# A nanobody on the surface of a ParB/Sulfiredoxin domain

The surface this nanobody covers combines acidic loops with helices bearing nonpolar and charged side chains. It belongs to a ParB/Sulfiredoxin domain-containing protein from Clostridia. All structures and binding outcomes here are computed predictions, with no laboratory measurement behind them.

Target sequence: MELSGLKLSDIHPSQFYISLEKLRQVEKWFRPDDLSHFEPVPVKRLNGRIIFTDGHTRAFAAYRKGLAKIPLVWDEDELDWEAYQLCADACSSRGIHTISDLQDRVVDADVYQHLWNDWCDTLHEILALRRSRPSLYSDYNNNGDES

Starting nanobody: DVQLVESGGGLVQAGGSLRVSCAASGRFFGRTVMGWFRQAPGKEREFVAAIRRGTRRKYYADSVKGRFTISRDSAKNTVYLQMNSLKPEDTAVYYCAAGNADYKEEIFSAEGYDYWGQGTQVTVSS

Co-folded model of the target and the binder:
Amino acid sequence: MELSGLKLSDIHPSQFYISLEKLRQVEKWFRPDDLSHFEPVPVKRLNGRIIFTDGHTRAFAAYRKGLAKIPLVWDEDELDWEAYQLCADACSSRGIHTISDLQDRVVDADVYQHLWNDWCDTLHEILALRRSRPSLYSDYNNNGDES
Amino acid sequence: DVQLVESGGGLVQAGGSLRVSCAASGRFFGRTVMGWFRQAPGKEREFVAAIRRGTRRKYYADSVKGRFTISRDSAKNTVYLQMNSLKPEDTAVYYCAAGNADYKEEIFSAEGYDYWGQGTQVTVSS
Repeated sequence: MELSGLKLSDIHPSQFYISLEKLRQVEKWFRPDDLSHFEPVPVKRLNGRIIFTDGHTRAFAAYRKGLAKIPLVWDEDELDWEAYQLCADACSSRGIHTISDLQDRVVDADVYQHLWNDWCDTLHEILALRRSRPSLYSDYNNNGDES
Repeated sequence: DVQLVESGGGLVQAGGSLRVSCAASGRFFGRTVMGWFRQAPGKEREFVAAIRRGTRRKYYADSVKGRFTISRDSAKNTVYLQMNSLKPEDTAVYYCAAGNADYKEEIFSAEGYDYWGQGTQVTVSS
């Protein structure tokens, strides 16, 4: 899959708030007619979707300026993809499928810090608890396709 | 929350080499950059190097380019700073940091980092 064919509308968010303060900082330097200094936004293919793994604020800023495309890069790190899948699903359950759906989710920095970071911390704790259990209940057997 | 623990500091002769490490634990998704700052006595904390998650793009202060190399082991959530050709001017406490520096205008500013380690002392004798 080539990144050059992807529009902002083809990419699914993995967070459901935009910090107003972060957005204002991005808009001070963002120049929609000169993207040479725009650091590419990382994306990942997960479970039939392409999702943002970071860069929601600058992607949203670009959307607000009318851009259909921005510089993108495939995320090649080993990240917690189960957590990212759950974040993307949480977005979908809230009616958030593209970056434009965050228009009503721009919140002040204190609300962003508390609501988004608290949600992420809770998700992390839940995943840590599930992963500490014996593997029989969460095991993904590779030797046979017993499902 | 994120916890950052530095190790590997010490005393080294000028021209020598040293490698410092930063192990990260706790919640880590949503942080796009890890880096190193340093603070010498009586000076302000200054940027040294950073590595972006995902793209693995690396950033260096002009004073360390060509001598220091940053790298990351994603499986261990550990960032390394290899310091070669050390000078007495490199003497400082080296702090590991993590954050989303794009929000804070630039990766080179301490204000772009939300989490900090306790620091490890590097001393370069002449």

Numbering is sequential along each chain, not by an antibody scheme. Every change lies in the binder's recognition loops, CDR1 to CDR3. Each mutant is built on and compared with the running best, initially the starting nanobody, and only improvements are carried forward.

## CDR1 and CDR2

What follows from changing phenylalanine 29 to tryptophan, arginine 52 to leucine and tyrosine 59 to lysine?

The predicted effect is negative. Originally, binder Phe29 rests against target Ala83, Tyr84, Cys120 and Leu123, while target Glu39 takes a salt bridge from binder Arg52 and a hydrogen bond from Tyr59. Leucine cannot keep that bridge, and tryptophan may be too bulky, but the mutant has no reliable placement to confirm either cause.

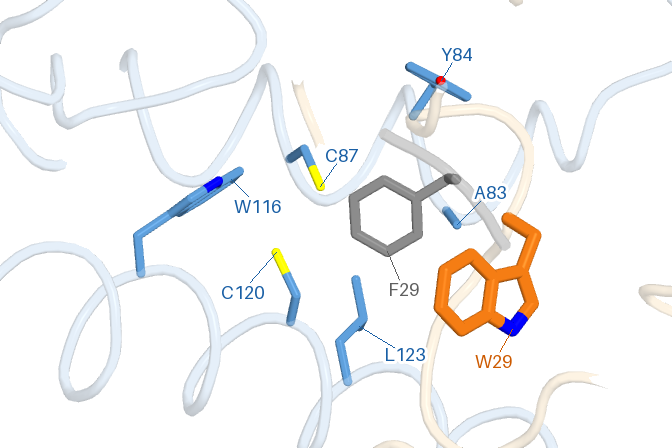
Phenylalanine 29 (gray) to tryptophan (orange), with target residues including Tyr84, Cys120 and Leu123 in blue. These views use one predicted model apiece and draw its polar contacts as dashes; some don't hold up in repeat predictions, and the text doesn't count them.

How does the binder fare with glycine 30 to phenylalanine and glycine 54 to valine?

This pair is predicted to be beneficial and enters the running best. The glycines offer backbone hydrogen bonds, whereas binder Phe30 lies against target Leu79, and binder Val54 against target Pro42, Val73 and Asp75. The binder shifts, bringing its Phe28 onto target Asp80, Ala83 and Leu123, though its Arg53 loses hydrogen bonds to target Thr53 and Tyr84. Burying more nonpolar surface plausibly outweighs those losses.

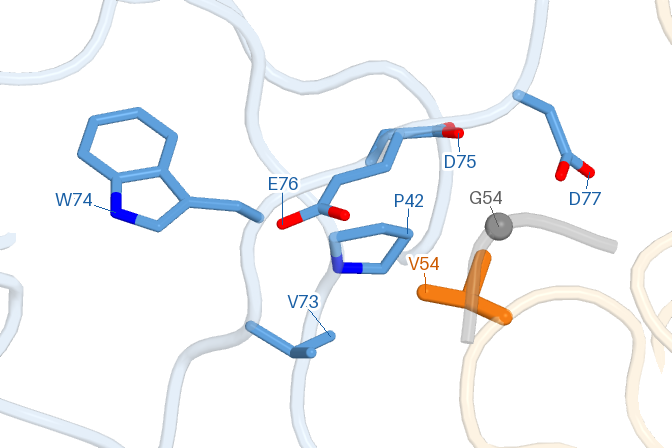
Glycine 54 to valine, with target Pro42, Val73 and Asp75.

What about glycine 26 to glutamate, arginine 53 to lysine and tyrosine 59 to arginine?

The predicted effect is strongly negative, and no dependable complex emerges. In the running best, the backbone of binder Gly26 hydrogen-bonds to target His124, binder Arg53 bridges target Asp75 and Asp77, and binder Tyr59 grazes target Glu39. Lysine keeps the charge but lacks arginine's broad hydrogen-bonding head, one possible cause among several.

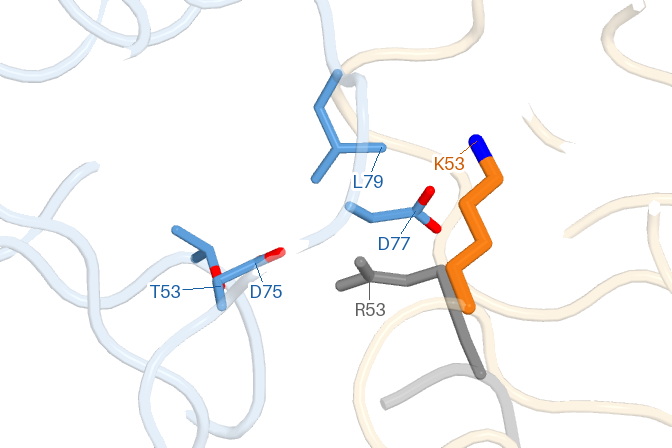
Arginine 53 to lysine, with target Asp75, Asp77 and Leu79.

## CDR3 and the neighboring loops

What happens with threonine 55 to glutamine and aspartate 102 to arginine?

The mutant is predicted to be strongly deleterious, with its position uncertain. Beforehand, binder Thr55 hydrogen-bonds to target Glu39, and binder Asp102 forms salt bridges with target Lys22 and Arg58. Reversing the charge there probably turns attraction into repulsion.

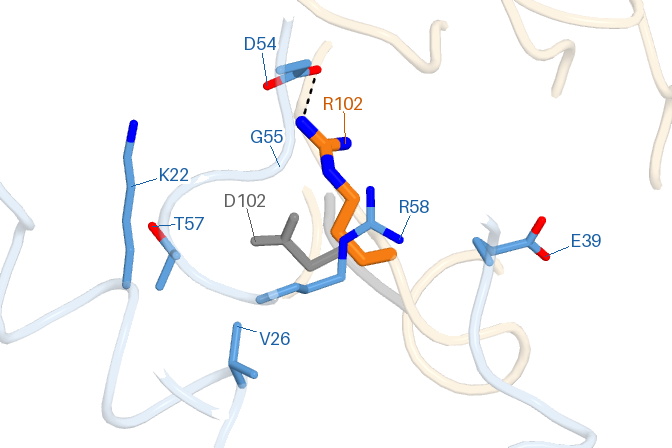
Aspartate 102 to arginine, with target Lys22, Asp54 and Arg58.

How do tyrosine 103 to glycine and glutamate 106 to aspartate compare with the running best?

Their predicted effect is negative. Binder Tyr103 covers target Gln25, Val26 and Trp29, whereas glycine only brushes the latter two. Binder Asp106 gains contact with target Gln25, but binder Asp102 loses its bridge to target Lys22. New hydrogen bonds elsewhere apparently do not compensate.

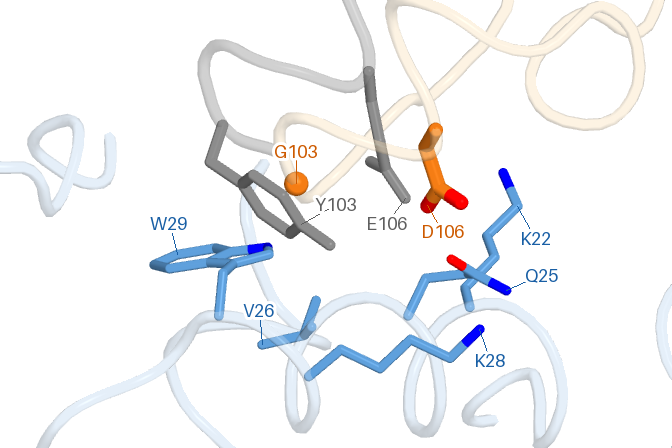
Tyrosine 103 to glycine and glutamate 106 to aspartate, with target Gln25, Val26 and Trp29.

What comes of phenylalanine 28 to arginine and arginine 53 to glutamate?

Together they are predicted to be strongly deleterious, leaving no trustworthy binding geometry. Binder Phe28 occupies a largely nonpolar patch including target Ala83, Cys87, Cys120 and Leu123, where burying a charge should be costly. Binder Glu53 would also face like charges on target Asp75 and Asp77.

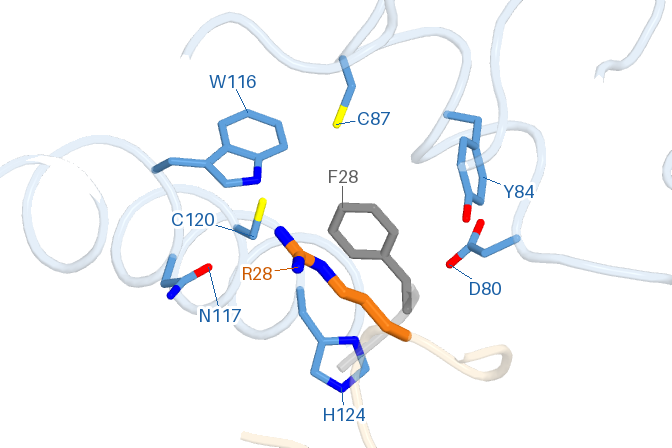
Phenylalanine 28 to arginine, overlaid on the earlier pose, with target Asp80, Cys87 and Cys120.

Where do arginine 27 to glutamate and tyrosine 103 to tryptophan lead?

The predicted effect is negative. Binder Arg27 only skims target Asp121 and His124, while glutamate contacts that histidine but approaches target Asp80, which may repel it. Binder Trp103 keeps target Gln25 and Trp29 but loses Val26, so the larger ring finds no new partner.

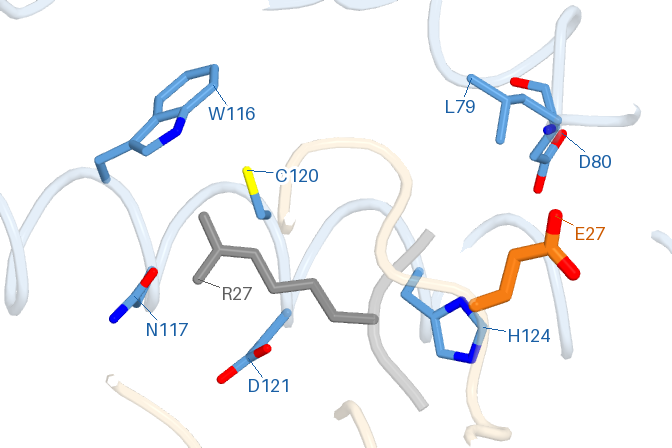
Arginine 27 to glutamate, with target Asp80, Asp121 and His124.

## The target's acidic loops and their surroundings

What results from arginine 52 to lysine and arginine 53 to glycine?

These changes are predicted to be deleterious. The binder sits differently, its position 52 trading a salt bridge with target Glu39 for one with Asp54. Binder Gly53 has no side chain to reach target Asp75 and Asp77, which may remove an anchor.

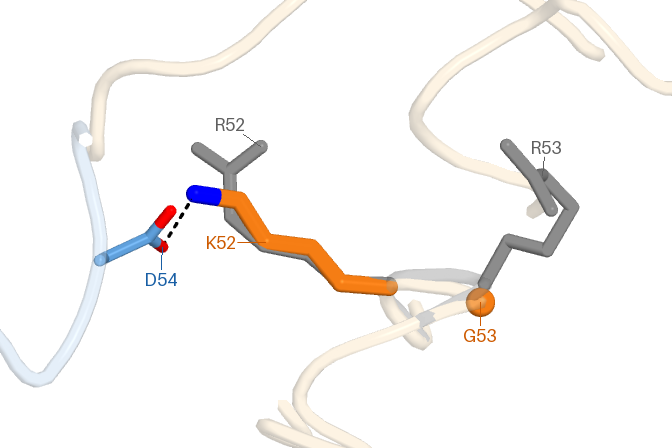
Arginine 52 to lysine and arginine 53 to glycine, with target Asp54 and the old binder overlaid on the new pose.

What about phenylalanine 30 to isoleucine, threonine 32 to tyrosine and aspartate 102 to asparagine?

A strongly negative effect is predicted, and the binder cannot be placed reliably. In the running best, its Phe30 touches target Leu79 and its Thr32 touches target Asp54, fits that differently shaped side chains could disturb. Asparagine resembles aspartate but lacks the charge that attracts target Lys22 and Arg58.

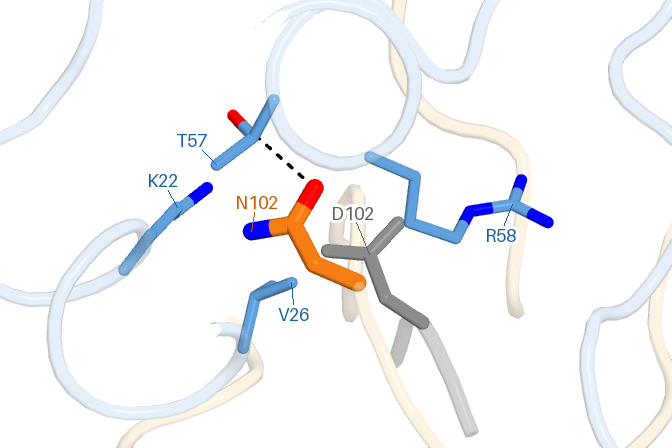
Aspartate 102 to asparagine, with target Lys22, Thr57 and Arg58.

How does the binder respond to phenylalanine 28 to tyrosine and threonine 55 to isoleucine?

The pair is predicted to be strongly deleterious, with no convincing docked arrangement. Tyrosine would bring a hydroxyl toward the nonpolar patch around target Cys87 and Leu123, while isoleucine lacks threonine's hydroxyl for bonding to target Glu39. Either mismatch could be responsible.

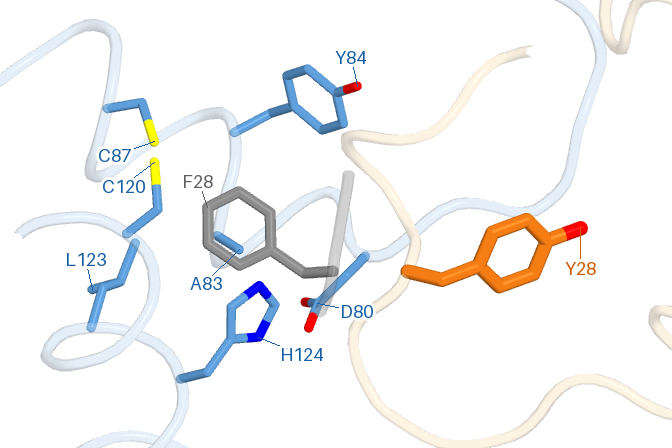
Phenylalanine 28 to tyrosine, with target Ala83, Cys87 and Leu123.

What follows from arginine 53 to asparagine and tyrosine 59 to aspartate?

The predicted effect is strongly negative, and the complex is poorly defined. Short, neutral asparagine cannot reproduce the salt bridges to target Asp75 and Asp77. Binder Asp59 would add a potentially repulsive charge near target Glu39, which the tyrosine touches lightly.

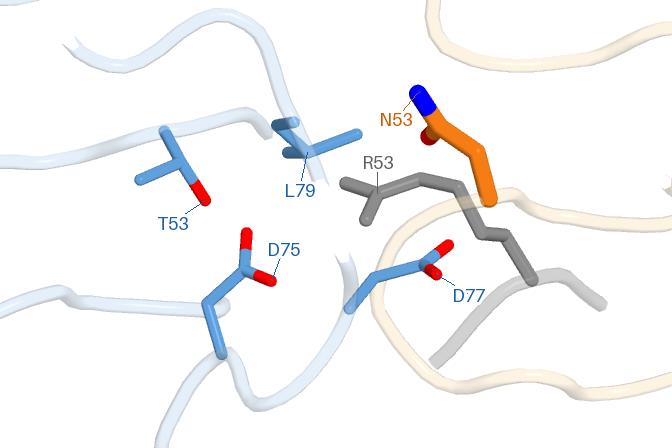
Arginine 53 to asparagine, with target Asp75 and Asp77.

What happens with threonine 32 to asparagine, aspartate 102 to glutamate and glutamate 105 to proline?

The predicted effect is positive, and this mutant becomes the running best. Binder Asn32 adds a hydrogen bond to the existing contact with target Asp54. Binder Glu102 gives up target Lys22 but keeps the Arg58 bridge and hydrogen-bonds to target Thr57 and the Arg58 backbone, perhaps through its longer reach. Binder Pro105, like the glutamate it replaces, rests on target Trp29.

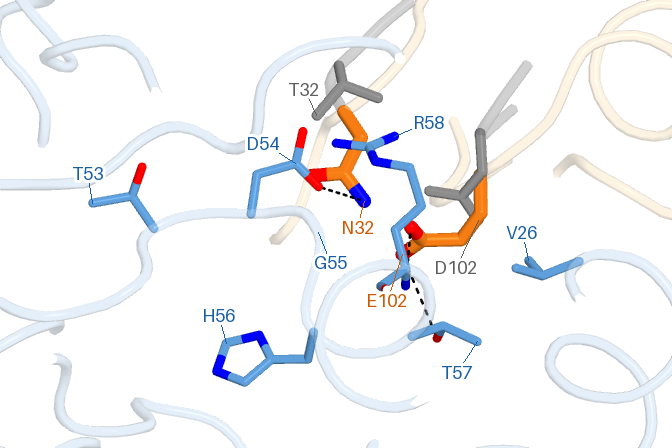
Aspartate 102 to glutamate and threonine 32 to asparagine, with target Asp54, Thr57 and Arg58.

How do arginine 53 to glutamine and arginine 57 to alanine fare?

They are predicted to be strongly deleterious, and the binder's placement becomes doubtful. Binder Arg53 pairs with target Asp75 and Asp77, and binder Arg57 with target Glu39. Neutralizing both probably removes much of the attraction to these loops.

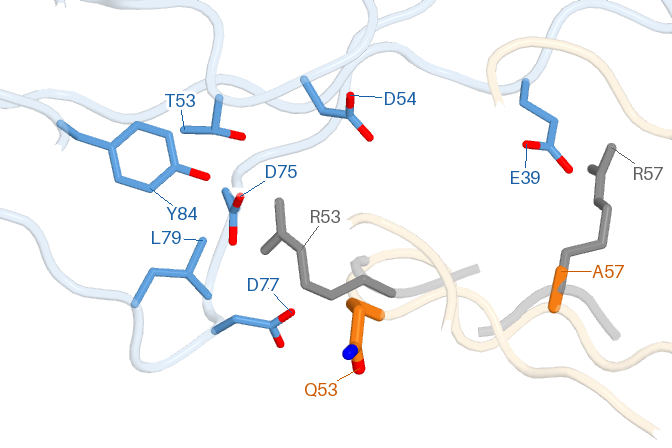
Arginine 53 to glutamine and arginine 57 to alanine, with target Glu39, Asp75 and Asp77.

## The target's helices and nearby acids

What comes of arginine 57 to glycine and tyrosine 103 to glutamate?

The predicted effect is negative. Binder Gly57 loses the bridge to target Glu39. Binder Glu103 gains a hydrogen bond to target Trp29, but binder Pro105 leaves that ring and binder Glu106 loses a bridge to target Lys22, apparently a poor exchange.

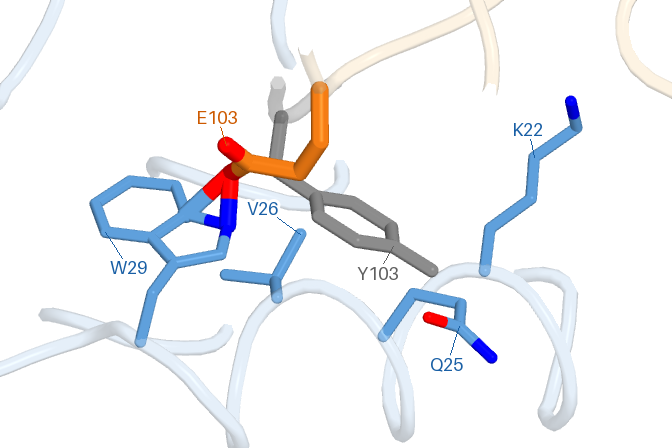
Tyrosine 103 to glutamate, with target Lys22, Val26 and Trp29.

What about phenylalanine 28 to tryptophan and asparagine 32 to glycine?

This combination is predicted to be strongly deleterious. Binder Phe28 by now only grazes target Asp80, whereas tryptophan reaches target Ala83, Tyr84, Cys87 and Cys120. However, binder Gly32 loses the hydrogen bond to target Asp54, the binder shifts, and its Arg57 parts from target Glu39. More local packing need not improve the whole interface.

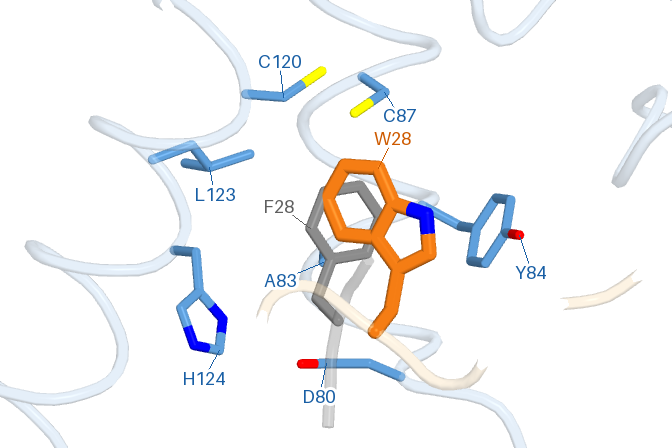
Phenylalanine 28 to tryptophan, with target Tyr84, Cys87 and Cys120.

What results from arginine 57 to lysine and tyrosine 103 to glycine?

The predicted effect is strongly positive, and both changes are kept. Binder Lys57 preserves the bridge to target Glu39, while binder Gly103 surrenders most of tyrosine's packing against target Val26 and Trp29. The binder shifts, and its Glu102 takes over target Lys22 from binder Glu106, which now contacts and hydrogen-bonds to target Trp29. Removing the ring may permit this rearrangement, but the same glycine is predicted to be deleterious alongside binder Asp102 and Asp106, so any benefit seems to depend on context.

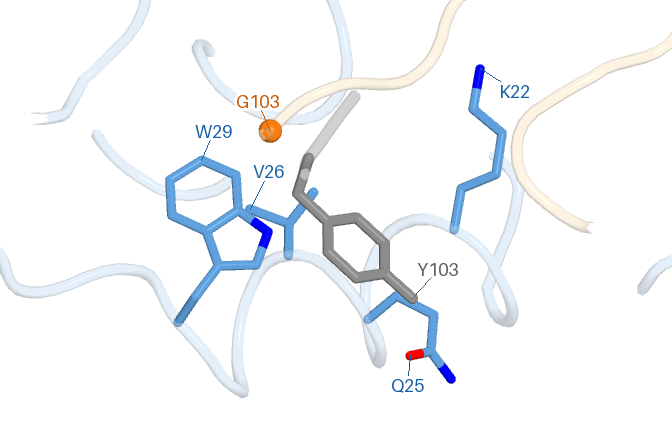
Tyrosine 103 to glycine, with target Lys22, Val26 and Trp29.

## The whole interface

That mutant is the overall best, predicted to be far better than the start, with a confidently modelled interface.

Final nanobody: DVQLVESGGGLVQAGGSLRVSCAASGRFFFRNVMGWFRQAPGKEREFVAAIRRVTRKKYYADSVKGRFTISRDSAKNTVYLQMNSLKPEDTAVYYCAAGNAEGKPEIFSAEGYDYWGQGTQVTVSS

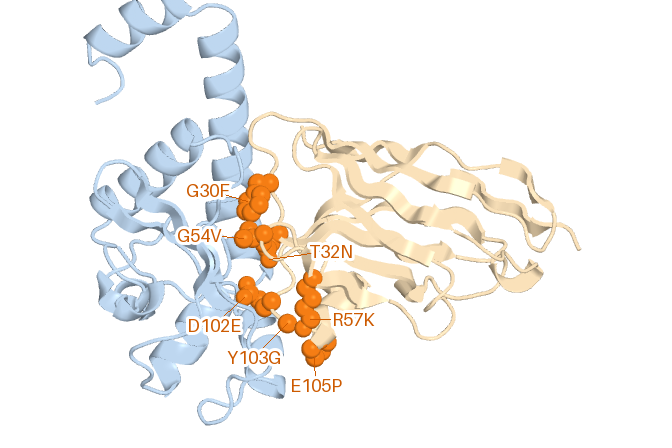
The final complex, with the target pale blue, the binder pale orange and side chains that differ from the start as orange spheres.

The predictions favor a positively charged CDR2, with binder Arg53 facing target Asp75 and Asp77, and binder Arg52 and Lys57 facing target Glu39, supported by a hydrogen bond from binder Tyr59. They favor nonpolar packing from binder Phe28, Phe30 and Val54, and a hydrogen-bonding side chain at position 32 for target Asp54. In CDR3, they favor an acid at 102 for target Lys22 and Arg58, with binder Pro105 and Glu106 against target Trp29 and, in that setting, glycine at 103.

They disfavor replacing binder Arg53 or Phe28, removing the charge at 57 or 102, and adding acids opposite target Glu39, Asp75, Asp77 or Asp80. Because every mutant combines changes, these preferences for individual positions remain inferences.